# Side-chain recognition between a minibinder and Smc

The target is the chromosome partition protein Smc from Persephonella sp.

Target sequence: MKKIDSLSKAAENLEKKAHLIEEHLEEISDRINQIEKRIYDIRDKLSQKEVEVIETSRQIKELEHQLHEVRQKIKKHRKLIQQAETQREYERLIRERDRLVAKSTDLSDKIDSLKKKLKDLLFEEDKLFEEVEKLEKEREKLQKEYSYLLSRLQSILVRLNRKIEGFKELHRF

Starting minibinder: MRDDDDSEEESAAVREFFKFFRLFLREFGALLENGNGDLAFELWDEYSRFFRRWIRRNRRRLDRRRRRRRDRRRDRRRRRRRR

The two are predicted to dock like this:
């Protein structure tokens, strides 16, 4: 009689504790799910940014190669201009040298524009990595809290088992 | 993927655990009030095995999610180094 009341009261107290743990586990699960969805979206954006970074870098390298070639052609034309034997040849070489210089300027401007684009892409990428890192730290904290609540559930079950086994031993006798 | 599937399983598993925990407490209390102690003890033997297995499964699930997260972190660090 007295032992039955004690066991029933212990079960009621454990039910209240379990209910609070349930609410907290549900909150943690919901927040972890939100974090994982956000990380997935960010990683998708990062994948797209990496493609843009690689392509922009490739374009810069290609234009730098073309600029080097144009600069070599300018050097050759300066030598040919010095060696020109007719006024017609001289004027043709000057026009071609001027065309090459204009192309050199255009390539240099395009390279500078692409380098600025690359810098902006890398900055945006770094911001996205920072957001993922922050979210992963929050997820790790929540996962540790989830594990702790599982340990609390285990302790509740252990205490309940001790109460029940104690009551069971009394009824055997 | 697949992260959504894991979250759905976890949420469903939590609801399942507490559904049976509340059911156990209700039935156990009723059996004790009616003087059916032997049946109450048998009920606990059955439910305690379920609860212990549930906790073990969910710890393993949590550990698997931690390992997958760590692998993604390593990939992210590799990308940063390439810059």
């Amino acid at each position: 009689m007295k032992k039955i009341d004690s066991l029933s009261k212990a079960a009621e107290n454990l039910e209240k504790k379990a209910h609070l743990i349930e609410e907290h586990l549900e909150e943690i699960s919901d927040r972890i799910n939100q974090i994982e969805k956000r990380i997935y979206d960010i990683r998708d954006k990062l994948s797209q940014k990496e493609v843009e970074v690689i392509e922009t870098s490739r374009q810069i390298k290609e234009l730098e190669h073309q600029l080097h070639e144009v600069r070599q052609k300018i050097k050759k034309h300066r030598k040919l201009i010095q060696q020109a034997e007719t006024q017609r040849e001289y004027e043709r070489l000057i026009r071609e040298r001027d065309r090459l210089v204009a192309k050199s300027t255009d390539l240099s401007d395009k390279i500078d524009s692409l380098k600025k684009k690359l810098k902006d892409l890398l900055f945006e990428e770094d911001k996205l990595f920072e957001e993922v890192e922050k979210l992963e730290k929050e997820r790790e904290k929540l996962q540790k809290e989830y594990s702790y609540l599982l340990s609390r559930l285990q302790s509740i079950l252990v205490r309940l088992n001790r109460k029940i086994e104690g009551f069971k031993e009394l009824h055997r006798f | 993927m697949r992260d959504d599937d894991d979250s759905e399983e976890e949420s469903a598993a939590v609801r399942e655990f507490f559904k049976f925990f509340r059911l156990f407490l209700r039935e156990f209390g009723a059996l004790l009030e009616n003087g059916n102690g032997d049946l109450a003890f048998e009920l606990w033997d059955e439910y305690s095995r379920f609860f212990r297995r549930w906790i073990r499964r969910n710890r393993r699930r949590l550990d698997r999610r931690r390992r997958r997260r760590r692998d993604r972190r390593r990939d992210r660090r590799r990308r940063r180094r390439r810059r």

All structures here are computed rather than measured, so every effect on binding is a prediction.

1. Arg52Ile with Arg76Trp is predicted to improve binding, and the variant becomes the parent. On binder helix 2, Arg52 has no steady partner, whereas Ile52 rests against target Leu157 and Val158. Arg76 lies near the like-charged target Arg43, whereas Trp76 meets target Leu46 and Phe129. Added nonpolar contact and relief of repulsion are both plausible causes, but the binder also shifts, and neither mutation can be credited alone.

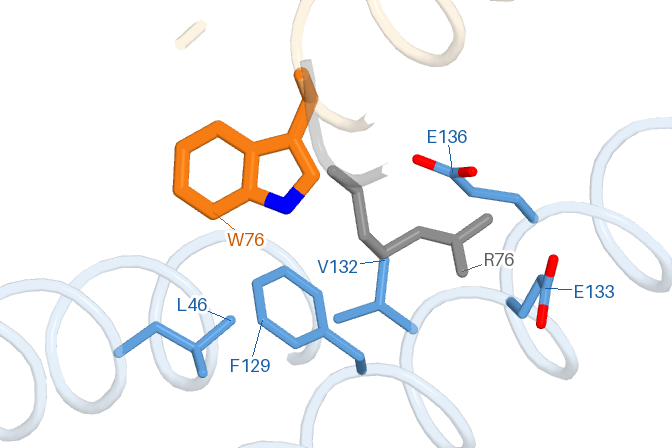
Arg76Trp, with the old side chain in gray, the new one in orange, and target residues including Leu46 and Phe129 in blue. Throughout, dashed lines are the polar contacts of just the one model drawn; only those that persist from model to model count as bonds in the text.

2. With Arg22Asn and Leu25Arg, the modelled interface deteriorates sharply, and the parent is kept. On the parent's helix 1, Arg22 touches target Glu15 and His19 and pairs with target Glu22, while binder Leu25 lies against target Leu14 and Glu15. The variant cannot be placed reliably. It may suffer from losing a long cation beside acidic residues, from putting a charge against a leucine, or both.

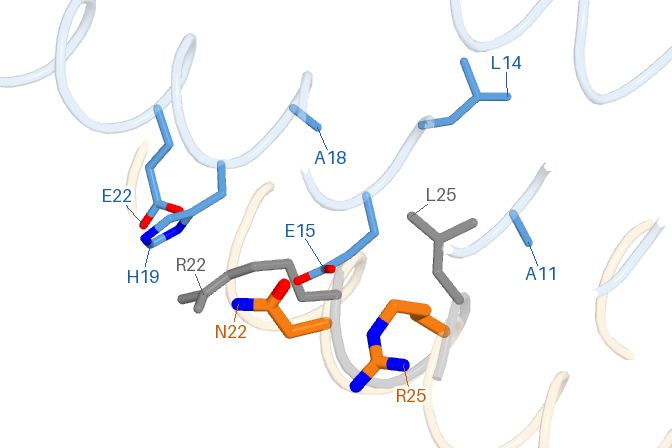
Arg22Asn and Leu25Arg beside target Leu14, Glu15, His19 and Glu22.

3. The predicted effect of Phe21Trp with Arg83Val is strongly negative. Binder Phe21 sits among target Leu14, Ala18, Leu153 and Leu157. Tryptophan reaches target Ile156 and Leu160 and hydrogen-bonds to Glu15, but gives up Leu14 and Leu153 as the binder moves. At the binder's tail, Val83 only grazes target Leu122, replacing an unengaged arginine. The larger ring may fit poorly despite its new contacts.

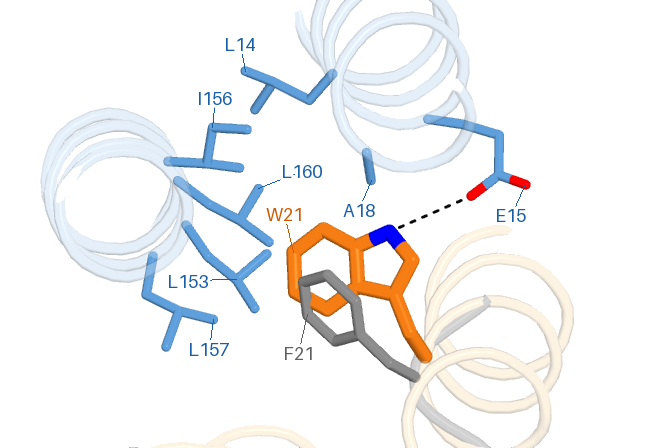
Phe21Trp among target Leu14, Glu15, Ala18, Leu153 and Leu157.

4. Phe21Met with Leu25Glu greatly reduces predicted binding. Both original side chains touch target Leu14, and no dependable arrangement emerges for their replacements. Methionine trades a rigid ring for a flexible chain, while glutamate would bring negative charge near target Leu14 and Glu15. Either could disturb this patch.

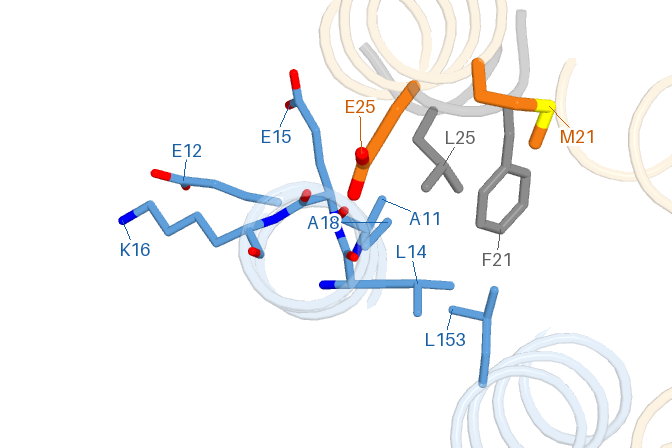
Phe21Met and Leu25Glu, laid onto the parent's pose, near target Leu14, Glu15, Ala18 and Leu153.

5. Ser11Gln with Phe51Ile leaves predicted binding essentially unchanged, and neither is retained. On helix 1, Ser11 just brushes target Ser29; the longer glutamine lies against it and hydrogen-bonds to target Glu26, Asp30 and Asn33. Either side chain at binder position 51 makes only marginal contact with target Leu157. The new bonds may merely replace bonds to water, or the two mutations may offset each other.

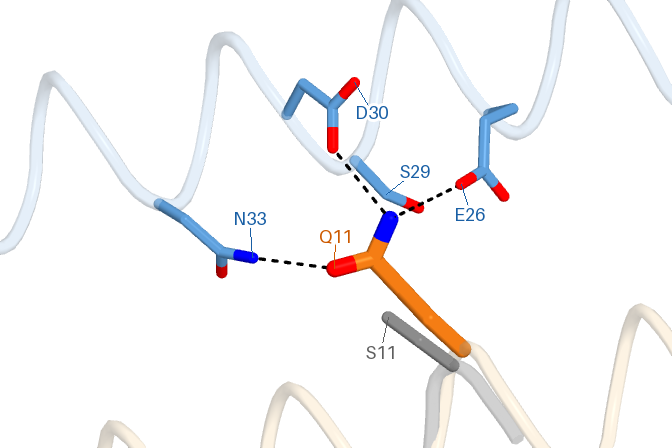
Ser11Gln with target Glu26, Ser29, Asp30 and Asn33.

6. Arg15Lys and Ile55Thr together are predicted to impair binding. Lys15 settles against target Glu26, which the arginine only skims. On helix 2, Ile55 spans target Leu150, Leu153 and Gln154, but threonine keeps only Leu153, and binder Trp44 loses target Leu157. A smaller, more polar side chain probably covers these leucines less well, although its effect is not isolated.

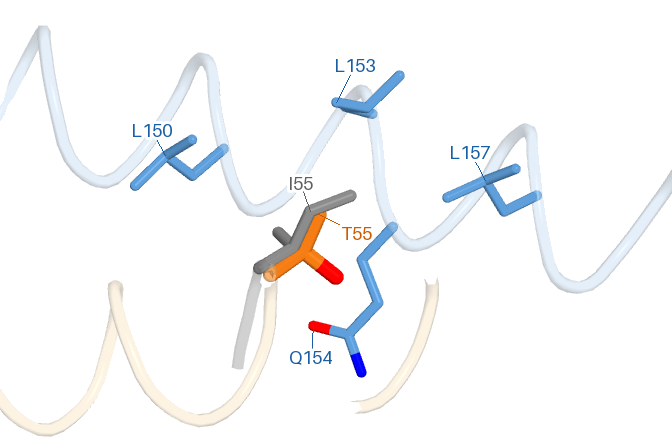
Ile55Thr facing target Leu150, Leu153, Gln154 and Leu157.

7. Predicted binding is much reduced by Arg22Glu with Trp44Tyr. The parent's Trp44 covers target Leu157, Leu160 and Ile164 and hydrogen-bonds to Asn161. The variant's position is uncertain, so the explanation is inferred: tyrosine offers less surface and a differently placed donor, and the reversed charge at binder position 22 would face target Glu15 and Glu22.

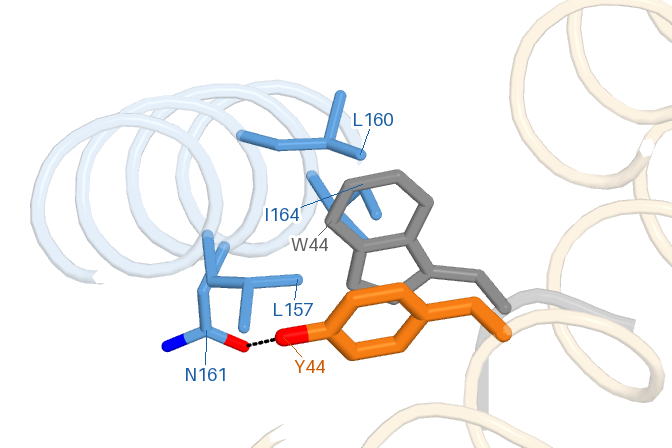
Trp44Tyr beside target Leu157, Leu160, Asn161 and Ile164.

8. Ile55Glu with Arg69Lys has a strongly negative predicted effect. No trustworthy complex is obtained. In the parent, Arg69 pairs with target Glu36 while lying against target Arg139, and lysine preserves its charge. The likelier problem is a carboxylate where Ile55 meets target Leu150 and Leu153, since burying an unpaired charge is costly.

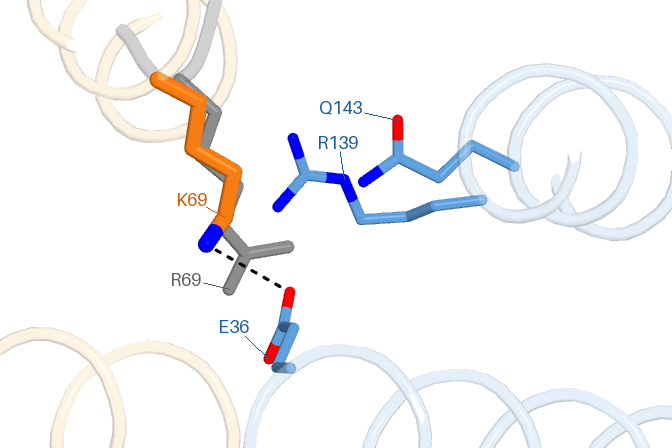
Arg69Lys near target Glu36, Arg139 and Gln143.

9. With Phe17Tyr and Arg80Gln, the modelled interface deteriorates. Binder Phe17 has a faint contact with target Leu153, and tyrosine holds no lasting one. Near the end of helix 2, Gln80 stays against target Phe129 but lacks the arginine's salt bridge to target Asp126. The missing ion pair is a reasonable explanation, though the added hydroxyl may contribute.

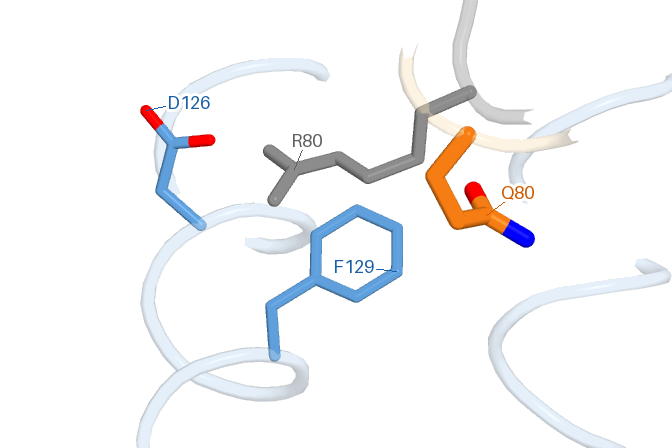
Arg80Gln with target Asp126 and Phe129.

10. Phe28Tyr with Arg59His is predicted to impair binding severely. In the parent, Phe28 contacts target Ala11 and Ile164, and Arg59 runs along target Leu150 and Ser151 to hydrogen-bond with Gln154. The variant has no well-defined placement. A hydroxyl may be unwelcome at the first, nonpolar site, and histidine may be too short for the second.

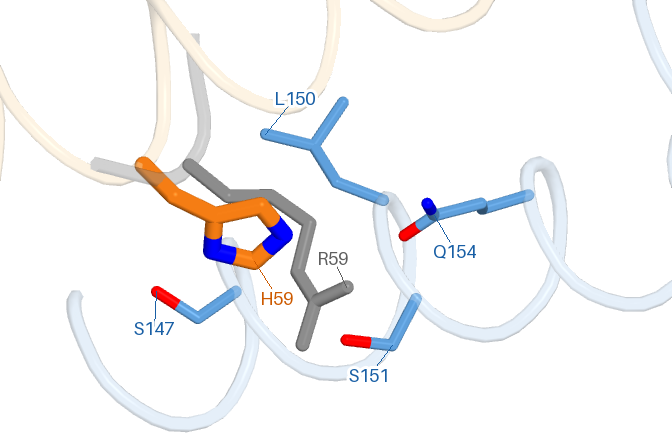
Arg59His alongside target Ser147, Leu150, Ser151 and Gln154.

11. For Phe17Asp with Phe28Glu, the predicted effect is large and negative. Two rings on helix 1 become acids, and the resulting contacts cannot be assigned with confidence. Phe17 is peripheral in the parent, so charge in place of Phe28, against target Ala11 and Ile164, seems the greater liability.

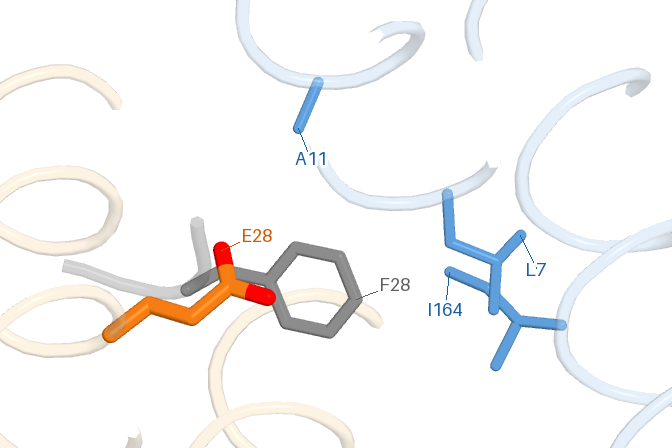
Phe28Glu, laid onto the parent's pose, near target Leu7, Ala11 and Ile164.

12. Predicted binding stays about the same with Phe17Thr and Arg56Tyr, and the parent stands. Thr17 loses the faint contact with target Leu153, while Tyr56, like the arginine, hardly reaches target Gln154. Both positions appear to contribute little directly. The salt bridge from binder Arg22 to target Glu22 also disappears, suggesting that this particular pairing is dispensable.

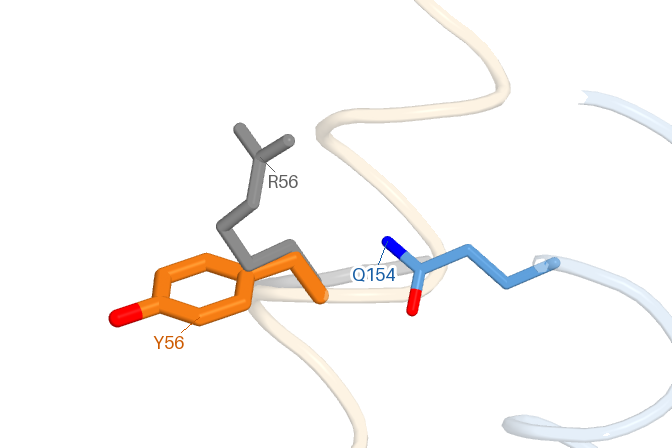
Arg56Tyr next to target Gln154.

13. Phe18His with Arg66Ala makes the modelled interface deteriorate greatly. On helix 1, Phe18 nestles among target Ala18, Ile21, Glu22, Leu25 and Leu153, whereas Arg66 only skirts target Glu140, Gln143 and Lys144. The variant yields no reliable geometry, but the parent's contacts point to the smaller, polar histidine in a largely hydrophobic site as the more probable cause.

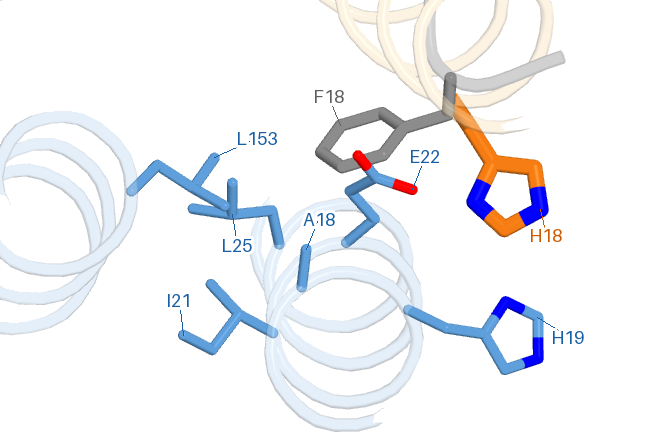
Phe18His among target Ala18, Ile21, Glu22, Leu25 and Leu153.

14. The predicted effect of Asp38Ser with Arg77Val is roughly neutral, and the pair is not carried forward. The serine loses Asp38's contact with target Phe173, and the valine loses Arg77's salt bridge to target Glu133. These contacts may matter little, or gains elsewhere, such as binder Trp76 against target Val132, may compensate.

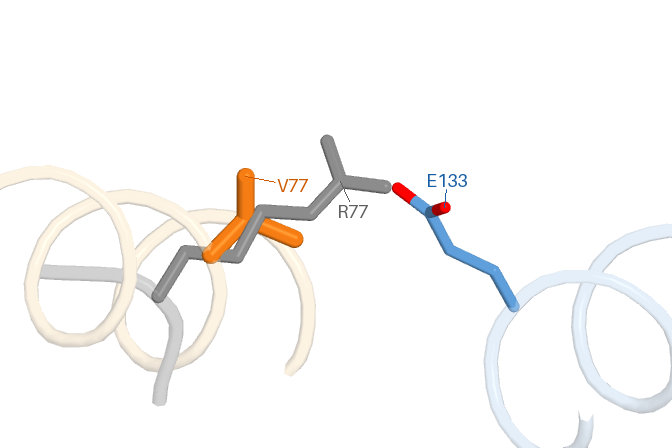
Arg77Val opposite target Glu133.

15. Asp4Leu with Asp45Gln is predicted to impair binding greatly. Leu4 lies against target Glu36 and Lys37, where the aspartate only grazes Lys37. Gln45 escapes the like charge of target Glu165 but forfeits a salt bridge to target Lys168. Elsewhere, binder Phe21 and Leu25 both lose target Leu14. This looser central packing may explain the result, though the contacts do not show which mutation causes it.

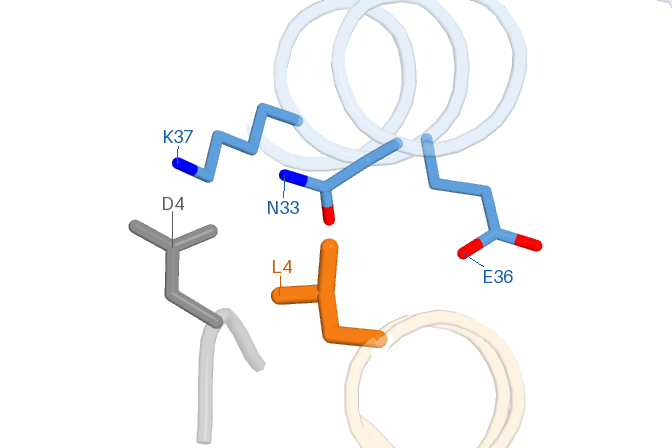
Asp4Leu, with the parent laid onto the new pose, near target Asn33, Glu36 and Lys37.

16. With Ser11Gln and Arg69Asn, the modelled interface improves, and both mutations are kept. Gln11 turns a marginal contact with target Ser29 into a firm one and hydrogen-bonds to target Asp30 and Asn33. Asn69 gives up the salt bridge to target Glu36 but stays against target Arg139 without repelling it. Because Ser11Gln brings no net gain in trial 5, charge relief is an attractive explanation, but Phe51Ile could be masking a benefit there.

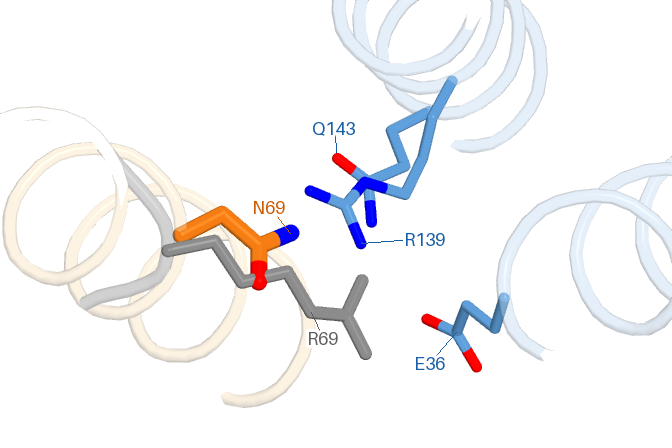
Arg69Asn near target Glu36, Arg139 and Gln143.

The best design is that of trial 16, carrying Ser11Gln, Arg52Ile, Arg69Asn and Arg76Trp. Its interface is modelled with confidence, and its predicted binding is far better than that of the starting design.

Final sequence: MRDDDDSEEEQAAVREFFKFFRLFLREFGALLENGNGDLAFELWDEYSRFFIRWIRRNRRRLDRRRRRNRDRRRDWRRRRRRR

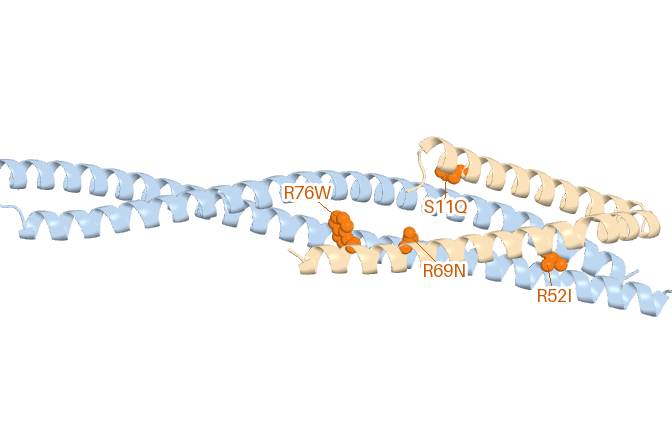
The final complex, with the target in pale blue, the binder in pale orange, and side chains that differ from the start as orange spheres.

The predictions favor a binder that covers the target's nonpolar stripe, formed by residues from Ala11 to Leu25 and from Leu150 to Ile164. Binder helix 1 does this with phenylalanines at 18, 21 and 28 and leucine at 25; helix 2 supplies tryptophan at 44 and isoleucines at 52 and 55. A large aromatic at binder position 76 suits a separate patch at target Leu46 and Phe129.

Around this core, the favored binder has arginine at 22 near target Glu15, at 59 near target Gln154 and at 80 near target Asp126, with aspartate at 45 facing target Lys168. Neutral amides suit binder position 11, which can reach polar partners, and position 69, beside target Arg139.

Since the mutations come in pairs, these preferences are inferences. They argue against charged or polar groups on the nonpolar stripe, against resizing the core aromatic rings, and against placing acids beside target Glu15. New peripheral contacts are not expected to make up for disturbed central packing.